Fitting a nanobody to a DNA mismatch repair protein

The binder covers a patch of strands and neighboring loops on a DNA mismatch repair protein from Microbacteriaceae, possibly a single domain of it. Leucines and aromatic rings lie here among charged side chains. All structures and changes in binding below come from computation, with nothing measured.

The target: MRLDLADTAVTRSGLSLIQLHDGLWRICRSTGDVLGYVESERTPGGDRFRAKRYLPTQRRFSPVGEFWRFEDAVSCFRF

The starting nanobody: QVQLVESGGGLVQAGGSLRLSCAASESLSSLGTMGWFRQAPGPEREFVATINLGDGSTYYRNSVKGRFTISRDNAKNTVYLQMNNMKPEDTAVYYCAASRDFMAFTVTEFDYWGQGTQVTVSS

A model of the two together, with the target as the first chain:
């Protein structure tokens, strides 16, 4: 059974990025702790990237910001 | 064990609409995530949509954004997939899936699966 097309994780400044689906990435510490997610949306002006933290005790996602560049969205999870 | 039963599949003309239902054998409050996956002829089962049952957050495959909507009815223990403006490439067997984890997104993160319902979009 073909499950999903997650790509190889990419480490950036102590972060691991795992692409879960087209347009969805999980952002982790190198220790494996999940920090949040980046999702993309196609718009007439190009791809838009939305960063969200996951708050496990509250069982919800909290928006961090929206960006035109993937790297800017990922940078929200540094420090 | 959670049993999932899909319904609502069938034949629809391109541009048409169809709504799939997935009834769960227990309360949705006991689950973390539910979603829809689909498999066209070939080995791959692809992500379509998920809903976080804690806060209602939804996520969609890019090719269905703006056309498909995942929703829930807690009173009926049911999750829906409303599919509008359907295209021939939407033709597939659609599977409902569930996990007790609130961060399930990939096929391997879902433990419970329905039997699948065929959706065919004629051109």
């Amino acid at each position: 059974m073909r499950l999903d097309l997650a790509d190889t994780a990419v480490t950036r400044s102590g972060l691991s990025l795992i692409q879960l689906h087209d347009g969805l990435w999980r952002i982790c510490r190198s220790t494996g702790d999940v920090l949040g997610y980046v999702e993309s949306e196609r718009t007439p002006g190009g791809d838009r990237f939305r960063a969200k933290r996951y708050l496990p005790t509250q069982r919800r996602f909290s928006p961090v910001g929206e960006f035109w560049r993937f790297e800017d969205a990922v940078s929200c999870f540094r420090f | 064990q959670v049993q999932l039963v899909e319904s609502g599949g069938g034949l629809v003309q391109a541009g048409g609409s169809l709504r799939l239902s997935c009834a769960a054998s227990e309360s949705l409050s006991s689950l973390g995530t539910m979603g829809w996956f689909r498999q066209a002829p070939g080995p791959e089962r692809e992500f379509v949509a998920t809903i976080n049952l804690g806060d209602g957050s939804t996520y969609y495959r890019n090719s269905v954004k703006g056309r498909f909507t995942i929703s829930r009815d807690n009173a009926k223990n049911t999750v829906y997939l409303q599919m509008n403006n359907m295209k021939p490439e939407d033709t597939a067997v659609y599977y409902c899936a569930a996990s007790r984890d609130f961060m399930a997104f990939t096929v391997t993160e879902f433990d419970y699966w329905g039997q699948g319902t065929q959706v065919t979009v004629s051109s």

Numbering runs sequentially along each chain, with no antibody scheme. At the start, the binder's CDR3 loop covers target L20, L24 and Y37, while CDR2 reaches target E39, R60 and F61. Every swap is in the binder, and each mutant is built on and compared with the incumbent, the best design so far.

What does N52->H do in CDR2? It is predicted to be tolerated, with binding about level. The asparagine only grazes target R59 and F61, whereas the histidine ring rests on F61. Binder F102 gains target Y54 and binder T106 loses target D4, so the changes may cancel. The incumbent stays.

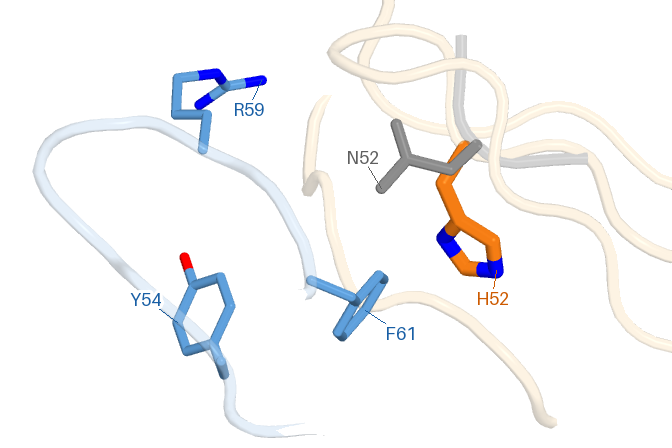
N52->H near target Y54, R59 and F61, with the old side chain gray, the new one orange and target residues blue. Dashes in these pictures mark polar contacts in a single prediction; the text counts only contacts that most of the models share.

What about L31->I in CDR1, with F105->Y and T106->F in CDR3? This mutant is predicted to bind worse and cannot be placed reliably. Binder L31 has no lasting contact, but F105 sits among target L20, L24, Y37 and F61, and T106 meets target D4 and L20. An added hydroxyl or a bulky ring might disturb that fit.

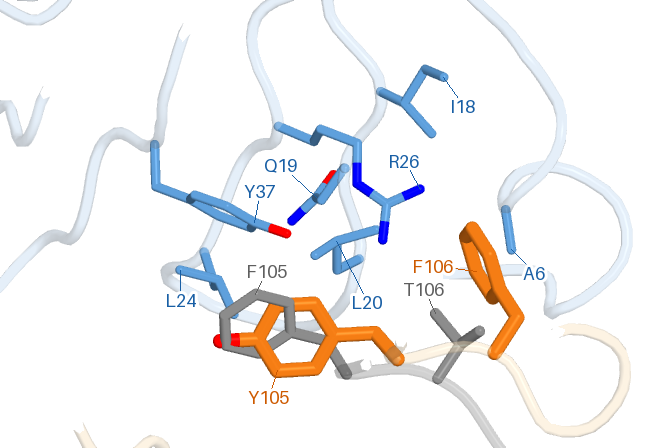
F105->Y and T106->F near target L20, L24, R26 and Y37.

How do N52->S, F102->W and T106->E fare? They are predicted to diminish binding. Serine only brushes target F61, while tryptophan extends position 102 from target R59 to Y54, R60 and F61. However, glutamate keeps target L20 but loses D4, a like charge, and binder M103 loses its backbone hydrogen bond to target R26. Broader contact at one position is no guarantee of a gain.

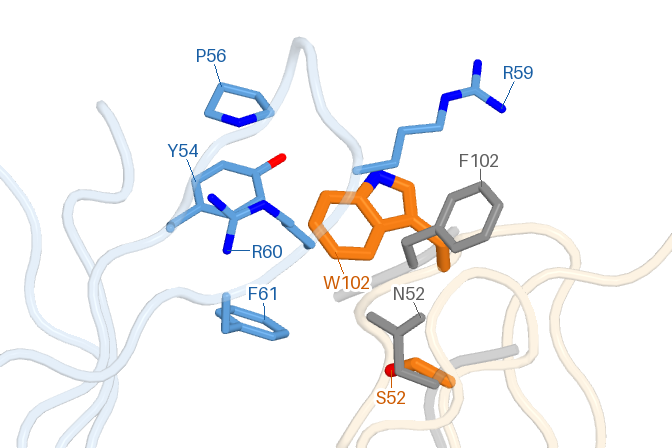
F102->W and N52->S near target Y54, R59, R60 and F61.

What follows from G54->D and Y59->L in CDR2, plus T106->F? The set is predicted to be very damaging, and the model finds no dependable placement. Binder G54 only skims target R59, but binder Y59 lies against target L24 and E39. Leucine may replace that flat ring poorly, though the other swaps could be responsible.

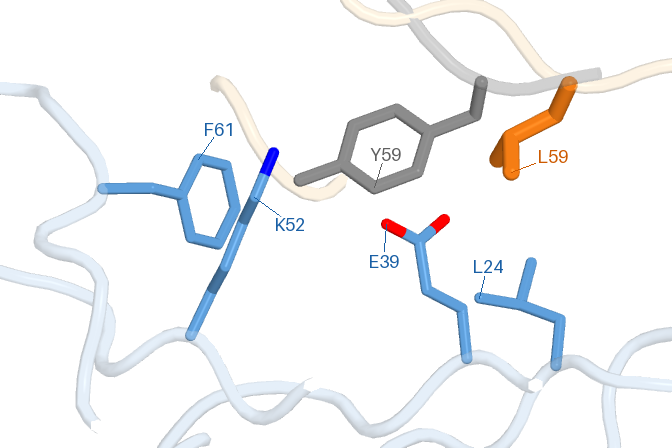
Y59->L near target L24, E39, K52 and F61.

What happens with T106->F, V107->P and T108->E, all in CDR3? The mutant is predicted to bind far worse, with its position uncertain. The original residues lie along the target's N-terminal stretch and L20, where proline could distort the binder's loop. T106->F recurs in the losing mutants, but never alone.

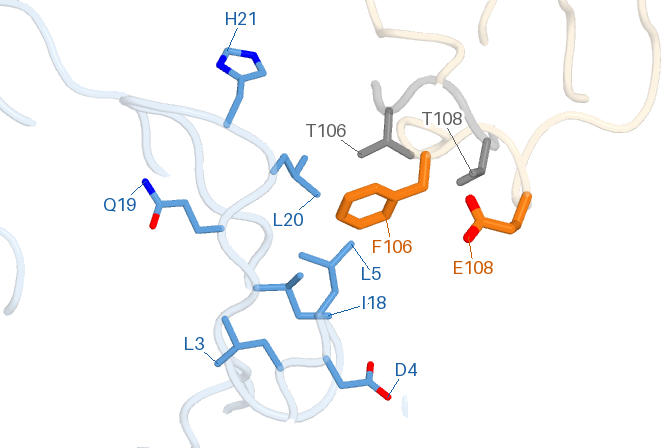
T106->F and T108->E near target L3, D4, L20 and H21.

What is the effect of G54->L, Y59->R and F105->V? They are predicted to diminish binding greatly, leaving no trustworthy complex. Both binder rings that meet target L24 disappear together, which may matter, but the swaps cannot be judged separately.

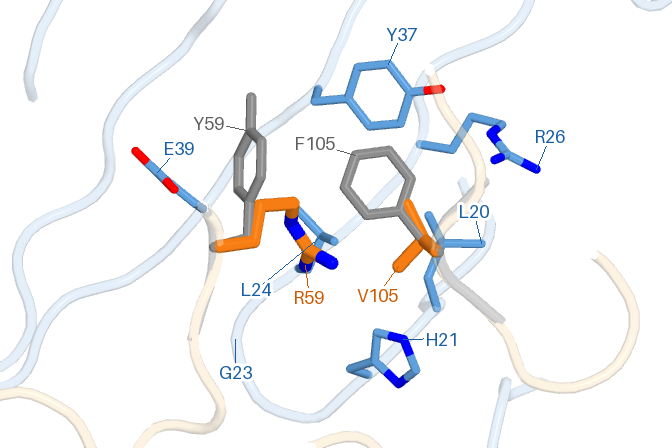
F105->V and Y59->R, laid onto the earlier design's pose, near target L20, L24, Y37 and E39.

And G54->D, Y59->R and T106->P? This combination is predicted to be severely damaging, and its placement is unresolved. On paper, the aspartate could pair with target R59 and the arginine with target E39. Any such benefit may be outweighed by losing the ring at binder position 59 or constraining CDR3 with proline.

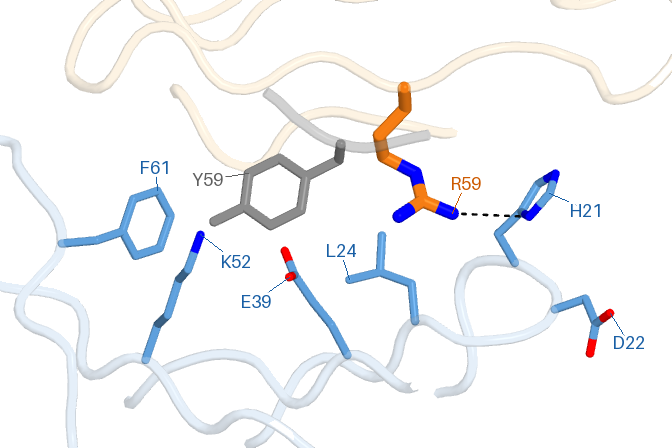
Y59->R near target L24, E39, K52 and F61.

Where do Y59->F, M103->R and F105->V lead? They are predicted to be tolerated, with little net change. Phenylalanine keeps target L24 and E39 and adds Y37, K52 and F61. Arginine retains methionine's contacts and adds a backbone hydrogen bond to target Y37. Valine holds target L20 and Y37 but loses L24, F61 and the backbone bond to H21. Gains may offset losses, and position 105 apparently need not be aromatic. The incumbent is unchanged.

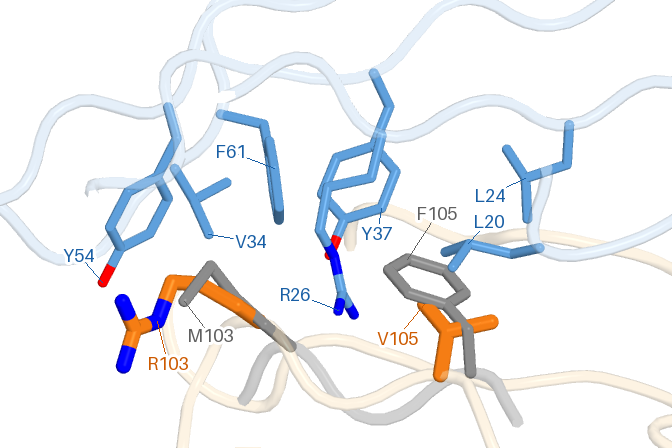
M103->R and F105->V near target L20, R26, V34, Y37 and Y54.

What does Y59->W do alone? It is predicted to boost binding. Tryptophan keeps the tyrosine's contacts with target L24 and E39 and spreads onto Y37, K52 and F61. Binder N52 also settles against target F61, and binder F102 against target Y54. The broad indole probably suits this surface of rings and long side chains. This mutant becomes the incumbent.

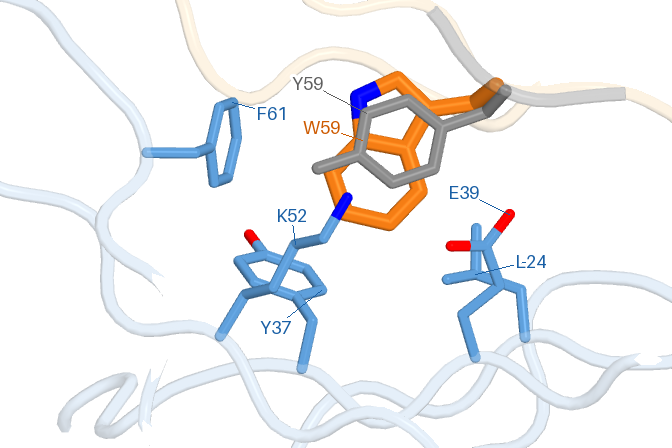
Y59->W near target L24, Y37, E39, K52 and F61.

How does CDR3 respond to F102->D, F105->M and T106->V? The mutant is predicted to bind better. Where phenylalanine simply leaned on target Y54 and R59, aspartate hydrogen-bonds to the first and forms a salt bridge with the second. Methionine loses target F61 but keeps L20, L24, Y37 and the backbone bond to H21. Valine adds target L3 to L20. New backbone bonds join binder T58 to target K52 and binder M103 to target Y37, though binder W59 leaves target E39. Charge pairing and nonpolar fit may both help, and all three swaps carry forward.

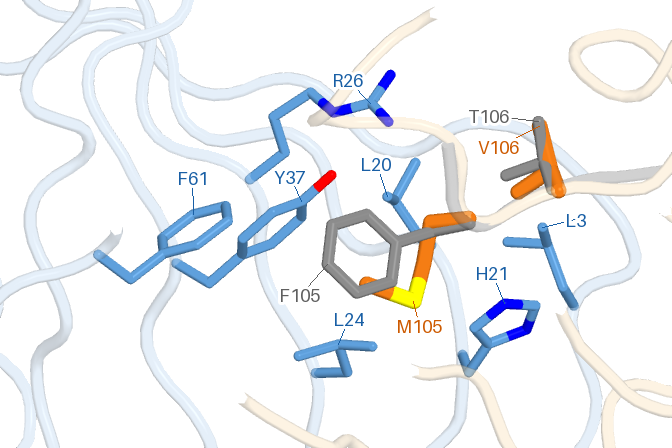
F105->M and T106->V near target L3, L20, L24 and Y37.

What comes of T108->E by itself? It is predicted to be tolerated, leaving binding much the same. In this background neither threonine nor glutamate keeps a contact with the target, which probably explains the indifference. The swap is not kept.

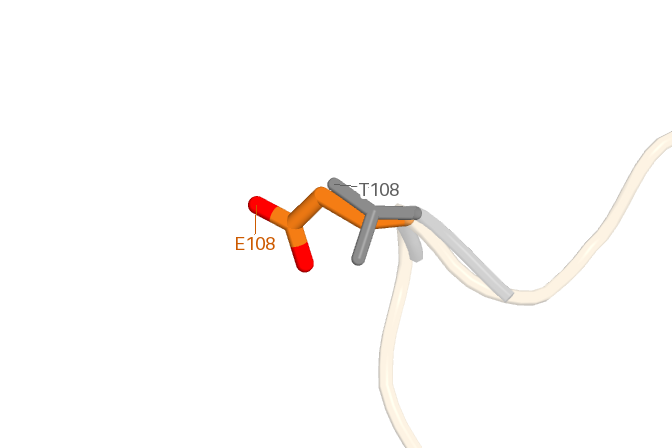
T108->E, with no target residue close enough to draw.

What of S57->G in CDR2, with M105->D and V106->I? The trio is predicted to diminish binding sharply, and no reliable arrangement emerges. Glycine removes a side chain that touches target F61, and isoleucine is only a little larger than valine. The likeliest problem is aspartate, which would put a charge among target L20, L24 and Y37, although it is not tested alone.

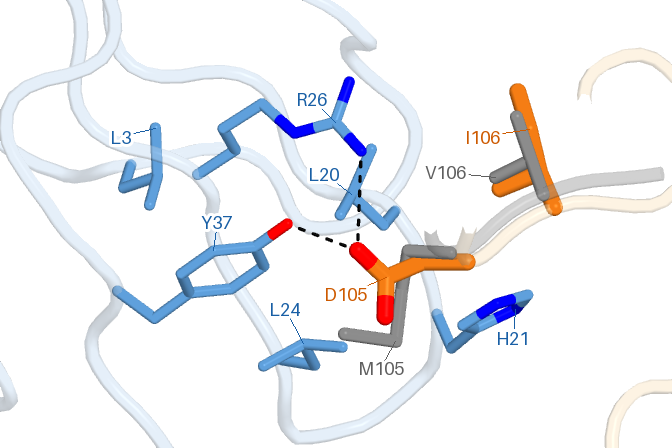
M105->D and V106->I near target L3, L20, L24 and Y37.

How do D55->E, W59->Y and M105->F compare? The mutant is predicted to bind far worse. Glutamate preserves aspartate's contacts and also lies against target F61, while phenylalanine matches methionine's contacts. Tyrosine regains target E39 but gives up Y37, K52 and F61. Binder N52 and S57 also leave target F61, and binder T58 loses its bond to target K52. This fits the idea that tryptophan steadies CDR2, though the other swaps may contribute.

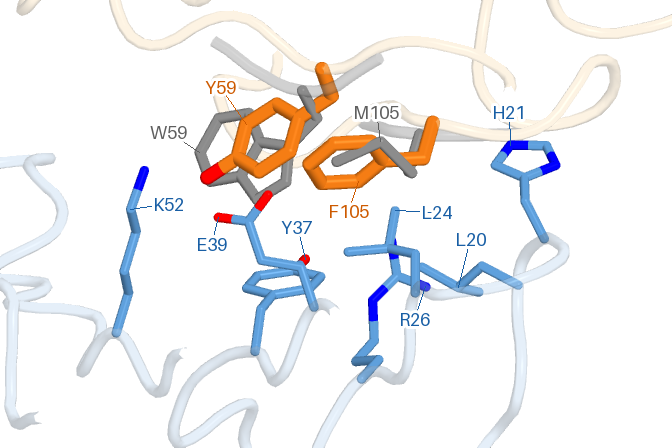
M105->F and W59->Y near target L20, L24, Y37, E39 and K52.

What do N52->H, G54->L and T58->N bring to CDR2? They are predicted to be advantageous. Histidine keeps target F61 and adds a hydrogen bond to the backbone of target R59. Leucine lies against target R59 and R60, probably along their nonpolar stems, where glycine had no stable contact. Asparagine keeps threonine's backbone bond to target K52. N52->H alone was neutral earlier, so its partners or the changed background likely matter. This mutant takes over as incumbent.

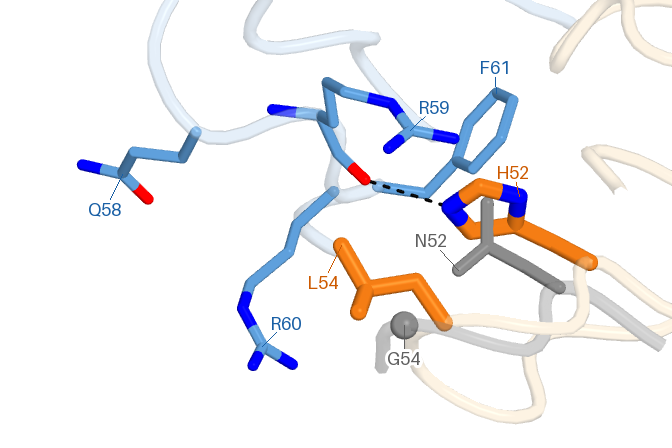
N52->H and G54->L near target Q58, R59, R60 and F61.

What does the single swap S57->K do? It is predicted to be highly damaging. Serine sits against target F61, which lysine scarcely reaches. Binder F47, L54 and N62 also lose contacts with target L24, R60 and the D22 backbone, respectively. A long, positive side chain near target K52 may push the binder out of place.

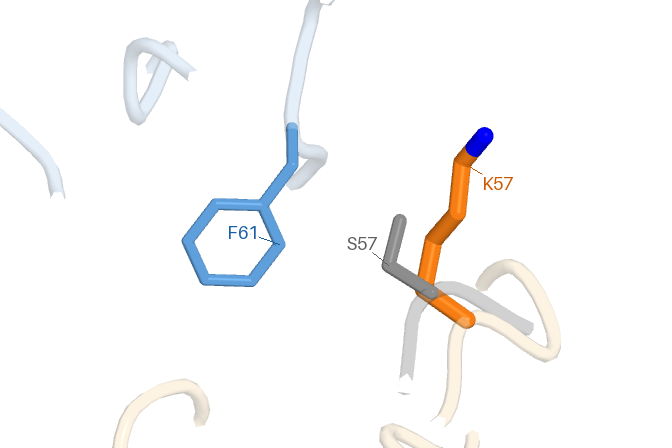
S57->K beside target F61.

And G32->N in CDR1, with S57->D and V106->D? This mutant is predicted to bind worse. Position 32 still only grazes target R59. Binder D57 trades target F61 for a salt bridge with target K52, and binder D106 abandons target L5 and L20. Binder H52 and M105 lose their hydrogen bonds to target R59 and H21. The new charge pair apparently cannot repay these losses.

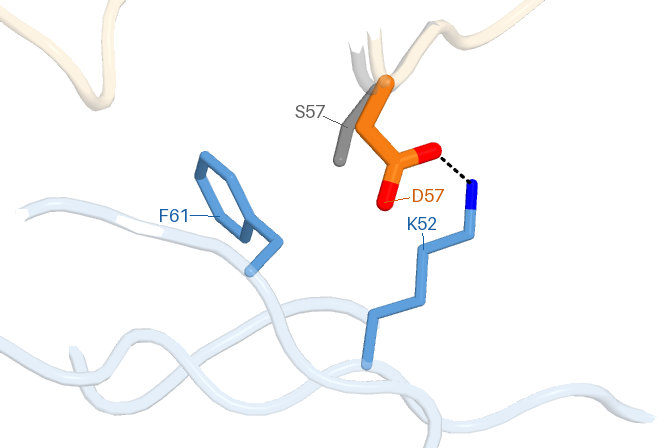
S57->D near target K52 and F61.

The best design overall carries N52->H, G54->L, T58->N, Y59->W, F102->D, F105->M and T106->V. It is predicted to bind far better than the start, with a confidently modelled interface.

Its sequence: QVQLVESGGGLVQAGGSLRLSCAASESLSSLGTMGWFRQAPGPEREFVATIHLLDGSNWYRNSVKGRFTISRDNAKNTVYLQMNNMKPEDTAVYYCAASRDDMAMVVTEFDYWGQGTQVTVSS

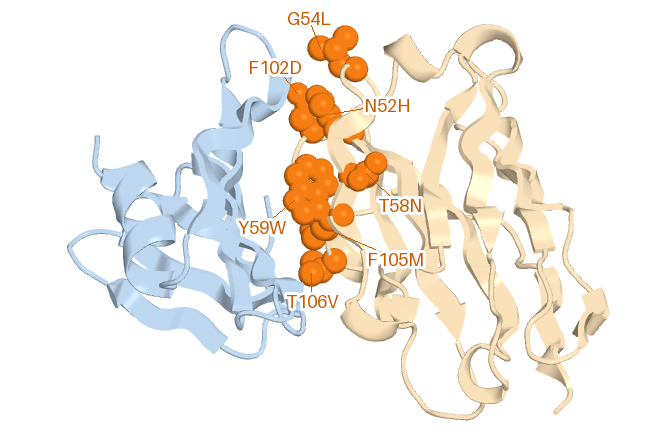
The final complex, with the target pale blue, the binder pale orange and the side chains that differ from the start as orange spheres.

The predictions favor a broad aromatic at binder position 59, against target Y37, K52 and F61. Tryptophan here is the only gain traced to a single swap. Around it they favor a small serine at 57, histidine at 52 and leucine at 54, covering target R59 to F61.

In CDR3 they favor aspartate at 102, facing target Y54 and R59, and nonpolar side chains on the target's leucines, with methionine at 105 and a compact valine at 106. These preferences, like those at 52 and 54, rest on combined swaps. Binder M103 supplies backbone bonds to target R26 and Y37, and binder K65 and E109 form salt bridges with target E39 and R26, though those two are never varied.

The predictions argue against lysine at binder position 57. Less certainly, they disfavor losing the ring at 59, acids at 57, 105 or 106, and phenylalanine or proline at 106. Charge seems to suit this target where it finds a partner without displacing a nonpolar contact.